# Tuning a minibinder against a DUF1540 protein

The target is a DUF1540 domain-containing protein from unclassified Candidatus Epulonipiscium.

Target sequence: MPRLICNVDTCGHHYDSLCGLNSIGITGSSATTDSETKCSNFITYAGASNSMTGGSLNLDVQCQAVNCTHNERQKCQADFISIAGINAFTESDTECSGFCPK

Starting minibinder: SSRLRALVAELKAEMEEAMRRYGSDPELRELYEKVKRSTASAKELLLEIFPFMKVRQKLALEERRRRQ

Predicted starting complex, target first:
Amino acid sequence: MPRLICNVDTCGHHYDSLCGLNSIGITGSSATTDSETKCSNFITYAGASNSMTGGSLNLDVQCQAVNCTHNERQKCQADFISIAGINAFTESDTECSGFCPK
Amino acid sequence: SSRLRALVAELKAEMEEAMRRYGSDPELRELYEKVKRSTASAKELLLEIFPFMKVRQKLALEERRRRQ
């Protein structure tokens, strides 16, 4: 389970450069670059906040980007990843900056 | 926040360990020096730390592959 930094400050799950979820999804099954990946949990409305009860910064990351070296059976095995997309308006404005092509 | 500052401190300790193992790599060393020079806030510093951690993870994977 990677540690996650989230730079998507417009996301309803975003909290102080962290994510309030326990699990996220990364899409982009045909991705060859980080810009072709997306966080599927991006959401814009303020009522979307989740519990901040975990003391750990580690998240379960389900990842469809099978071309990433960190992807093992559609789970991210990286030690540390970052989600980019400052001022994102939609899910398509987000990306996994940890993507590393095989 | 105190969580963010704690994360930065943890990552800086990991960067020092990574330099002991992979410090001969010129790309990693350049990124290390950039972070060490930085006076940025904890939030902005994470943006500079992440490229270092990405290269470190790549080097660790390459090392693992050589052992197979």

All structures and binding effects here are computed, not observed.

## The start of helix 1 and the face of helix 3

The first variant is Arg3Leu + Lys54His + Leu59Arg. Binder Arg3 rests on target Leu18 and hydrogen-bonds to the target backbone at Gly54, while Lys54 bonds to it at Ser97 and Phe99. Leu59 makes no lasting contact.

Modeling suggests that the binder gains affinity, so this becomes the parent sequence, the baseline for further mutations. Leu3 nestles against target Leu18, Gly55 and Leu57, His54 meets target Gly98, and Lys58 reaches target Cys100. Leucine plausibly suits that greasy patch, though no mutation can take sole credit.

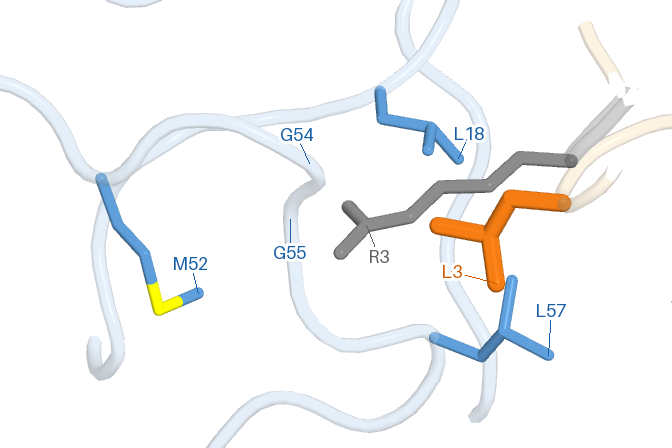
Arg3Leu near target Leu18, Gly55 and Leu57, with the old side chain gray, the new one orange and target residues blue. Throughout, dashed lines are the polar contacts of just the one model drawn; the text follows the consensus of the predictions, so the two can differ.

Next comes Leu3Ile + Leu46Thr + Arg56Gln. Besides Leu3's patch, this involves Leu46's contact with target Ile5 and Arg56's salt bridge to target Asp79. The variant is predicted to bind much like the parent sequence, which stays. Ile3 keeps target Leu18 and Leu57, and Thr46 keeps Ile5. The salt bridge disappears, suggesting it is dispensable.

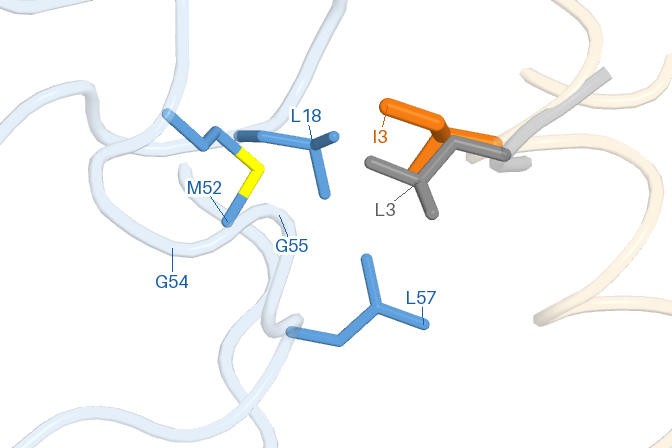
Leu3Ile beside target Leu18, Gly55 and Leu57.

Ser24Asp + Phe50Ala changes a loop residue off the interface and a ring lying across target Phe80, Ile81, Ser82 and Ser97. Relative to the parent sequence, it is predicted to bind about the same, and is not kept. Ala50 holds only Phe80, but His54 now touches target Phe80 and Ile81 and hydrogen-bonds to Ser82, perhaps compensating for the missing ring.

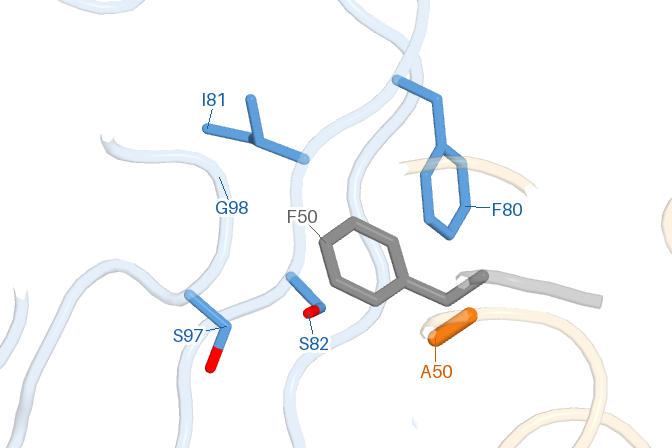
Phe50Ala beside target Phe80, Ile81, Ser82 and Ser97.

Phe50Ile + Gln57Phe replaces that ring along with Gln57, which touches target His70 and hydrogen-bonds to the target backbone at Asp79 and Phe80. Predicted binding weakens, and no reliable bound arrangement emerges. Phenylalanine cannot make glutamine's side-chain hydrogen bonds, a possible cause, though Ile50 may also fit poorly.

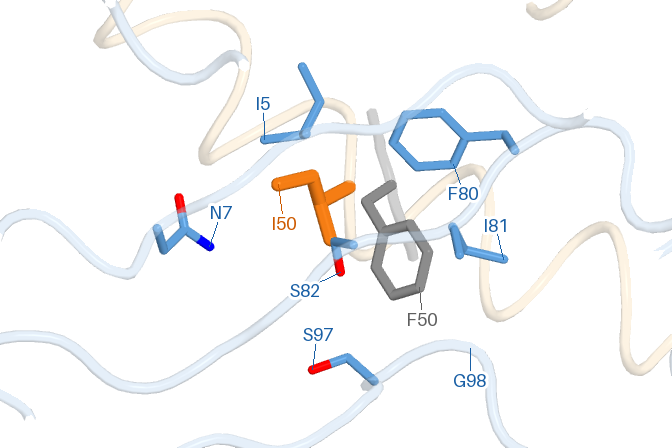
Phe50Ile near target Phe80, Ile81 and Ser82.

If the binder takes on His54Thr + Lys58Ile, altering its contacts with target Gly98 and Cys100, its engagement is expected to be severely impaired. The complex cannot be modeled with confidence. Both replacements are shorter and branch close to the backbone, so they may fall short of the target loop or strain the helix.

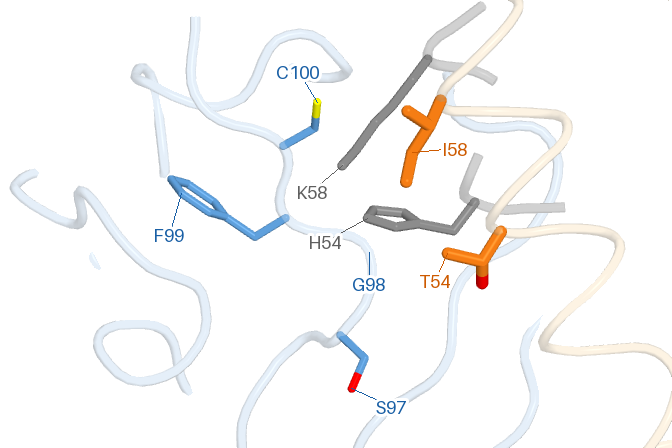
His54Thr + Lys58Ile beside target Ser97, Gly98 and Cys100.

Phe50Ala + Lys58Ala + Leu61Ala trims the ring on target Phe80, the lysine on target Cys100 and a leucine that grazes target Thr69 and His70. The complex is expected to form more readily, and this becomes the parent sequence.

Ala61 settles against target Thr69, and His54 hydrogen-bonds to target Ser82 and the Ser97 backbone. Smaller side chains may let helix 3 seat better. Since Phe50Ala was neutral alongside Ser24Asp, the gain probably involves position 58 or 61.

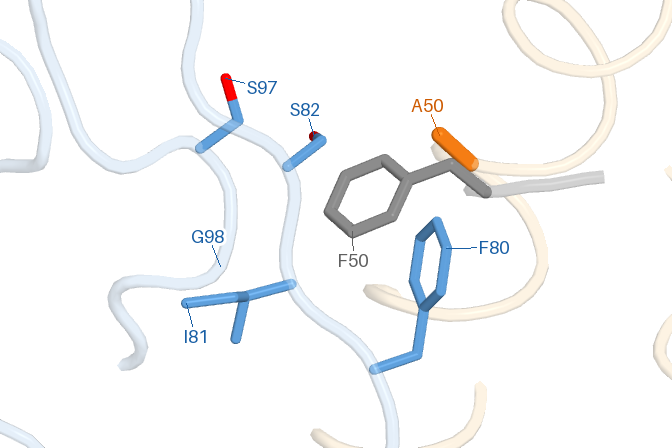
Phe50Ala near target Phe80, Ser82, Ser97 and Gly98.

## Helix 1 leucines and the middle of helix 3

In Leu4Met + His54Asn, the old leucine lies along target Asp16, Ser17 and Leu18, and the histidine spans target Phe80, Ser82, Ser97 and Gly98. Modeling suggests a large loss of affinity. Met4 keeps only Leu18, while Asn54 merely brushes histidine's partners. Asparagine may be too small to supply both packing and hydrogen bonds, though methionine could share the blame.

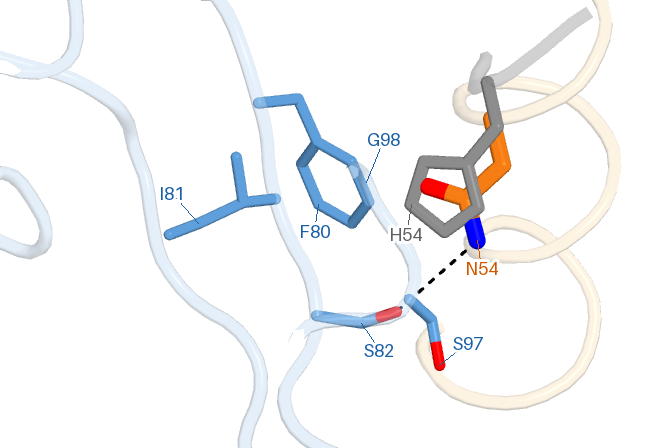
His54Asn beside target Phe80, Ser82, Ser97 and Gly98.

Leu7Trp + Glu14Leu replaces a leucine set against target Ile5 and Leu57 and a glutamate paired with target Arg3. This binder is predicted to bind far more loosely, with no dependable placement. Tryptophan may overfill the site, and Leu14 cannot form the salt bridge.

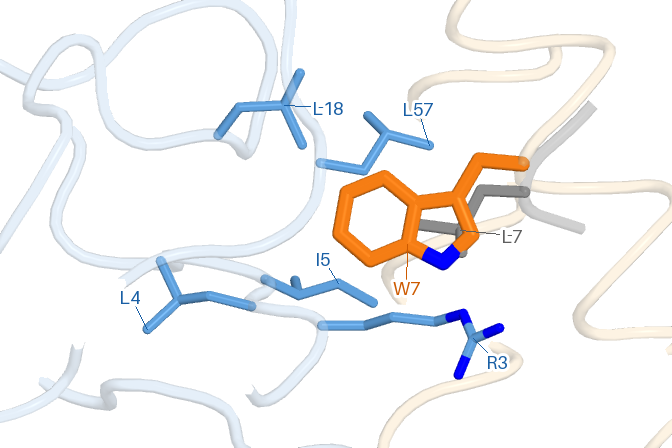
Leu7Trp near target Ile5, Leu18 and Leu57.

Leu4Ile + Ala50Glu alters the contacts with target Asp16 through Leu18 and with target Phe80. Relative to the parent sequence, it is expected to bind much worse. Its position on the target is uncertain, but a charge beside Phe80 could be costly, as could isoleucine's different shape.

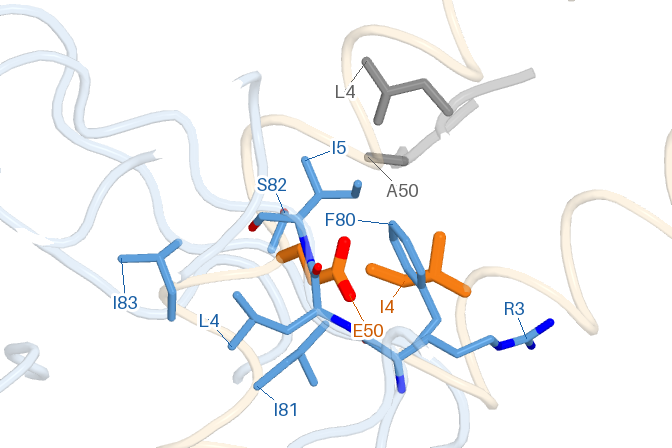
Leu4Ile + Ala50Glu laid onto the parent sequence's pose, with target Ile5, Phe80 and Ser82 among the residues drawn.

Leu4Asn + Leu7Met + Gln57Trp changes the leucines on target Leu18 and Ile5, plus the glutamine bonded to the target backbone at Asp79 and Phe80. Predicted binding weakens sharply, leaving no trustworthy complex. Disturbed nonpolar packing and lost hydrogen bonds could both contribute.

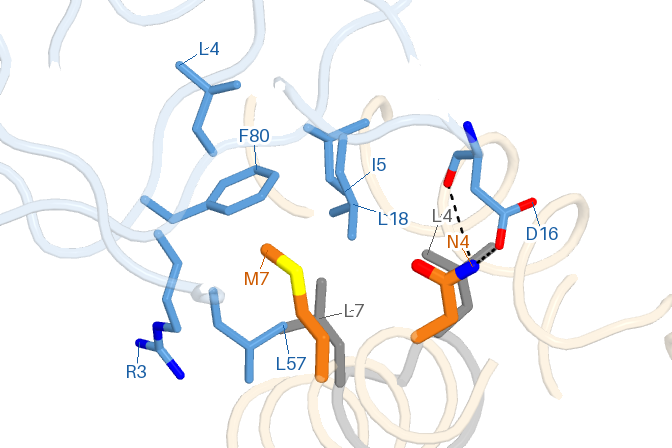
Leu7Met + Leu4Asn near target Ile5, Asp16, Leu18 and Leu57.

Ala9Val + Ala50Ser + His54Lys changes a noncontacting alanine, the alanine on target Phe80 and the histidine bonded to target Ser82. Engagement is predicted to be impaired. Lys54 finds a salt bridge to target Asp34 and bonds to the target backbone at Ser97 and Phe99, but Ser50 only skims Phe80. The new charge pair apparently cannot repay the lost packing and Ser82 bond.

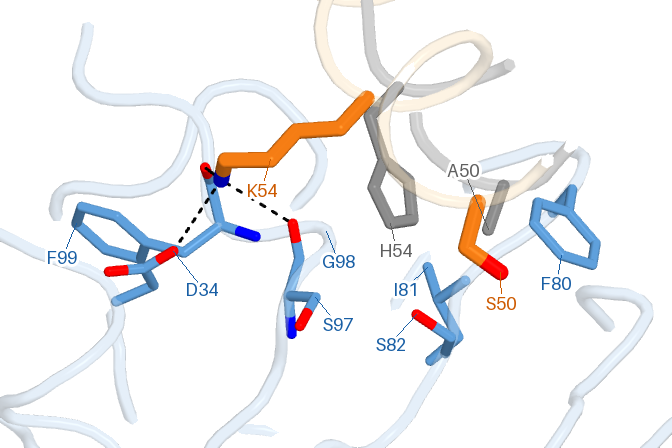
His54Lys + Ala50Ser near target Asp34, Phe80, Ser82 and Ser97.

Leu7Lys + Glu14Asp + Arg64Tyr changes the leucine on target Ile5 and Leu57, the glutamate on target Arg3 and an arginine with no stable partner. The complex is expected to form far less readily, and its geometry is unresolved. Lysine would bring charge into a nonpolar site, while aspartate may be too short for the salt bridge.

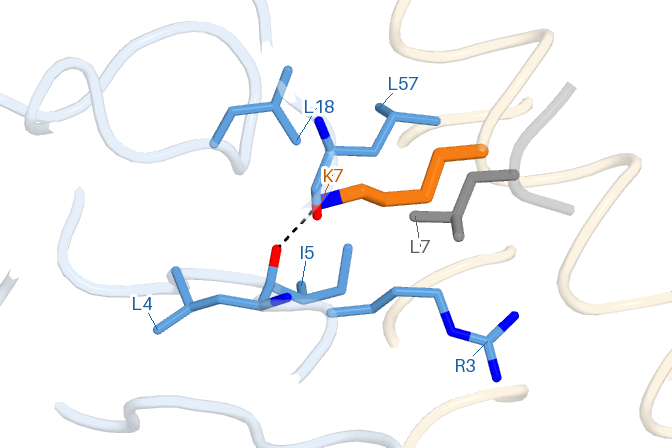
Leu7Lys near target Ile5 and Leu57.

## The interface rim and the Phe80 patch

Lys36Arg + Arg56Tyr swaps a helix 2 lysine that is off the interface and the arginine paired with target Asp79. Modeling suggests that the binder gains affinity, and this becomes the parent sequence. Neither new residue holds onto the target, so the contacts do not explain the gain, although the Asp79 bridge again looks unnecessary.

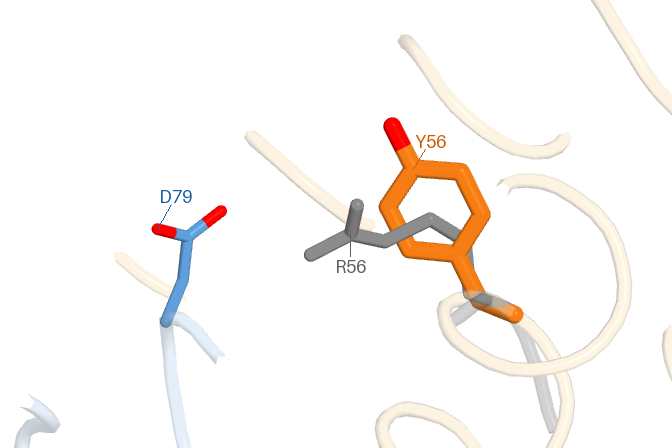
Arg56Tyr beside target Asp79.

In Leu47Val + Met53Ala + Ala61Val, the old methionine rests on target Phe80, while Leu47 grazes target Asn7 and Ala61 now only skims target Thr69 and His70. The variant is predicted to bind far more loosely. Those contacts persist, but Leu3 loses target Leu57. Alanine offers Phe80 much less surface than methionine, which may loosen the fit.

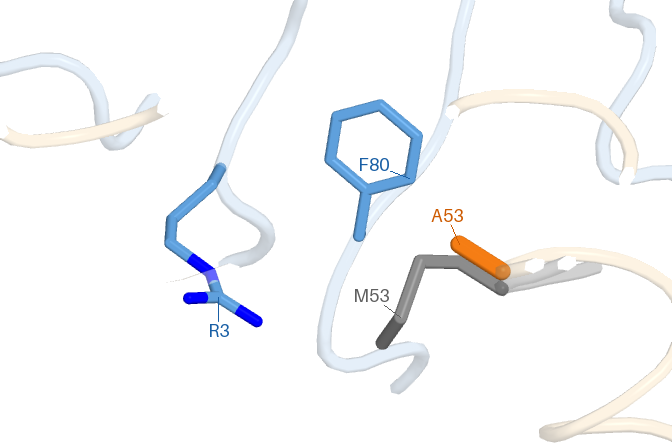
Met53Ala near target Arg3 and Phe80.

Ala40Gly + Glu48Leu changes a loop residue and a helix 3 residue, neither in regular contact with the target. Relative to the parent sequence, it is predicted to bind better, and both mutations are carried forward. The new residues also stay off the interface, so any benefit may come through the binder's own fold.

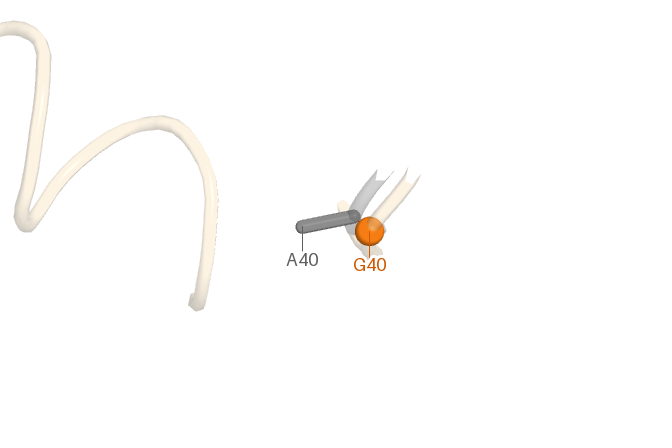
Ala40Gly, with no target residue close enough to draw.

## Around target Ile5 and Asp16

Leu4Met + Leu7Arg replaces the leucine on target Ser17 and Leu18 and the one on target Ile5 and Leu57. Predicted binding weakens greatly. Met4 shifts to target Asp16, while Arg7 keeps leucine's partners and hydrogen-bonds to the target backbone at Leu4 and Leu57. Those bonds may not repay burying a charge, though Leu4Met also appeared in an earlier large loss.

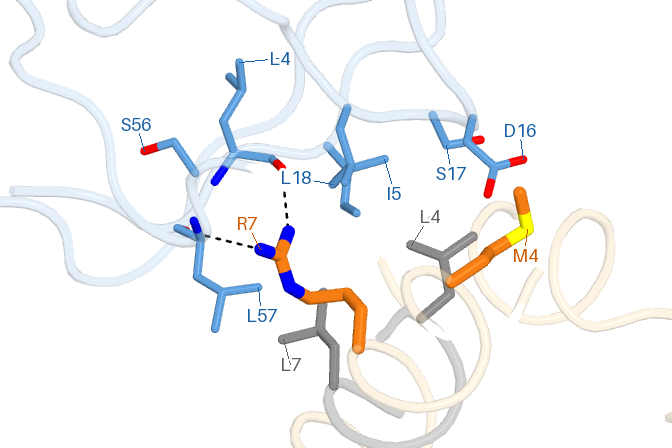
Leu7Arg + Leu4Met near target Ile5, Asp16, Leu18 and Leu57.

If the binder takes on Leu11Phe + Leu46Pro, replacing leucines on target Phe80 and Ile5 respectively, its engagement is expected to be badly impaired. Yet contacts spread: Phe11 adds target Arg3 and Ile5, and Pro46 adds target Ser17. Proline may destabilize helix 3, or the ring may crowd the interface.

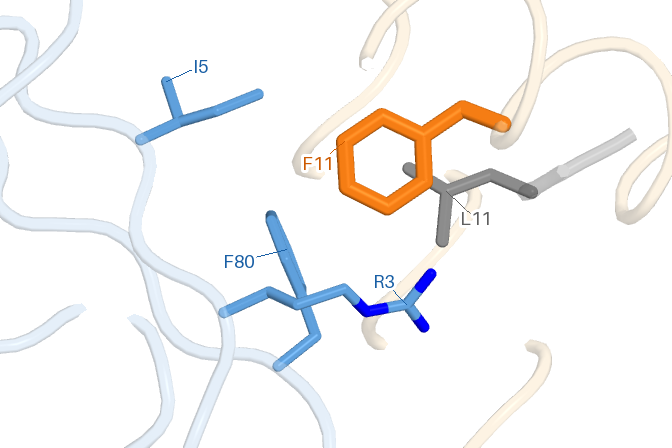
Leu11Phe beside target Arg3, Ile5 and Phe80.

Leu7Ser + Met53Ile changes the residues covering target Ile5, Leu57 and Phe80. The complex is expected to form much less readily. Ile53 still meets Phe80, but Ser7 loses Ile5, and binder Leu4 loses target Ser17. Small, polar serine probably leaves the nonpolar site underfilled.

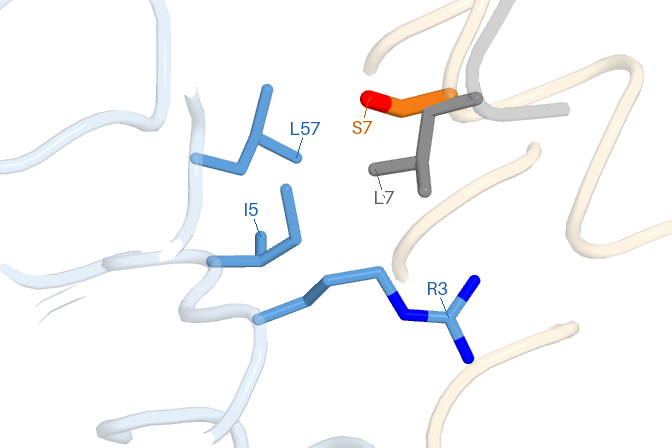
Leu7Ser near target Ile5 and Leu57.

In Ser1Asp + Glu14Leu + Lys43Asp, the old serine hydrogen-bonds to target Asp16, the glutamate pairs with target Arg3 and the lysine brushes target Ser17. Modeling suggests a steep loss of affinity. Asp1 loses the hydrogen bond, and Leu14 touches Arg3 without a salt bridge. Both new aspartates may also be repelled by target Asp16.

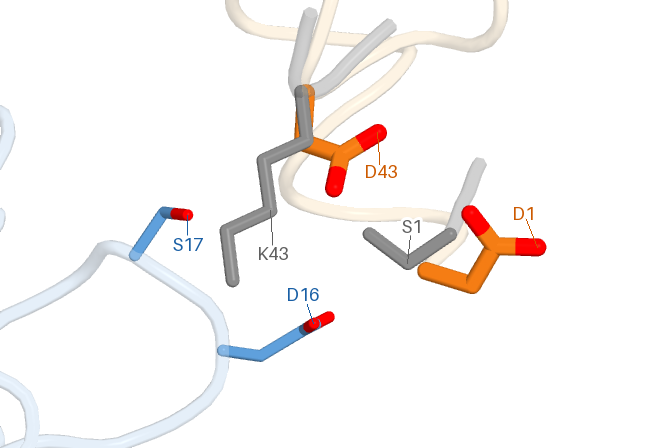
Ser1Asp + Lys43Asp beside target Asp16 and Ser17.

## What this target wants

The best design carries Arg3Leu, Lys36Arg, Ala40Gly, Glu48Leu, Phe50Ala, Lys54His, Arg56Tyr, Lys58Ala, Leu59Arg and Leu61Ala. It is predicted to bind far better than the starting minibinder, with a confidently modeled interface.

Final sequence: SSLLRALVAELKAEMEEAMRRYGSDPELRELYEKVRRSTGSAKELLLLIAPFMHVYQARAAEERRRRQ

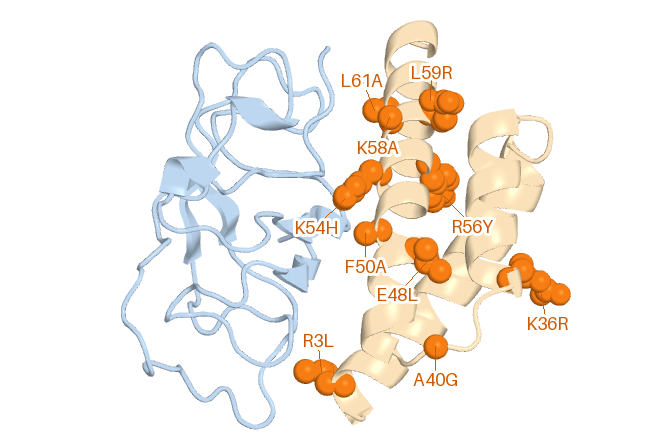
The final complex, with the target pale blue, the binder pale orange and side chains that differ from the start as orange spheres.

Because mutations came in groups, the lessons for single positions are inferences. The predictions favor a nonpolar center: binder leucines at 3, 4, 7 and 46 covering target Ile5, Leu18 and Leu57, and Leu11, Ala50 and Met53 around target Phe80. Positions 3 and 46 tolerate isoleucine and threonine respectively, whereas every variant replacing Leu4 or Leu7 fares far worse.

Around that center, they favor His54 for packing and for bonding to target Ser82 and Ser97, Gln57 for the target backbone at Phe80, Glu10 and Glu14 for target Arg3, and Ser1 for target Asp16. Alanines suit positions 58 and 61, and no salt bridge to target Asp79 seems needed.

The modeling argues against charge at 7 or 50, aromatic rings at 7, 11 or 57, shrinking Met53 or His54, proline within helix 3, and acidic side chains near target Asp16.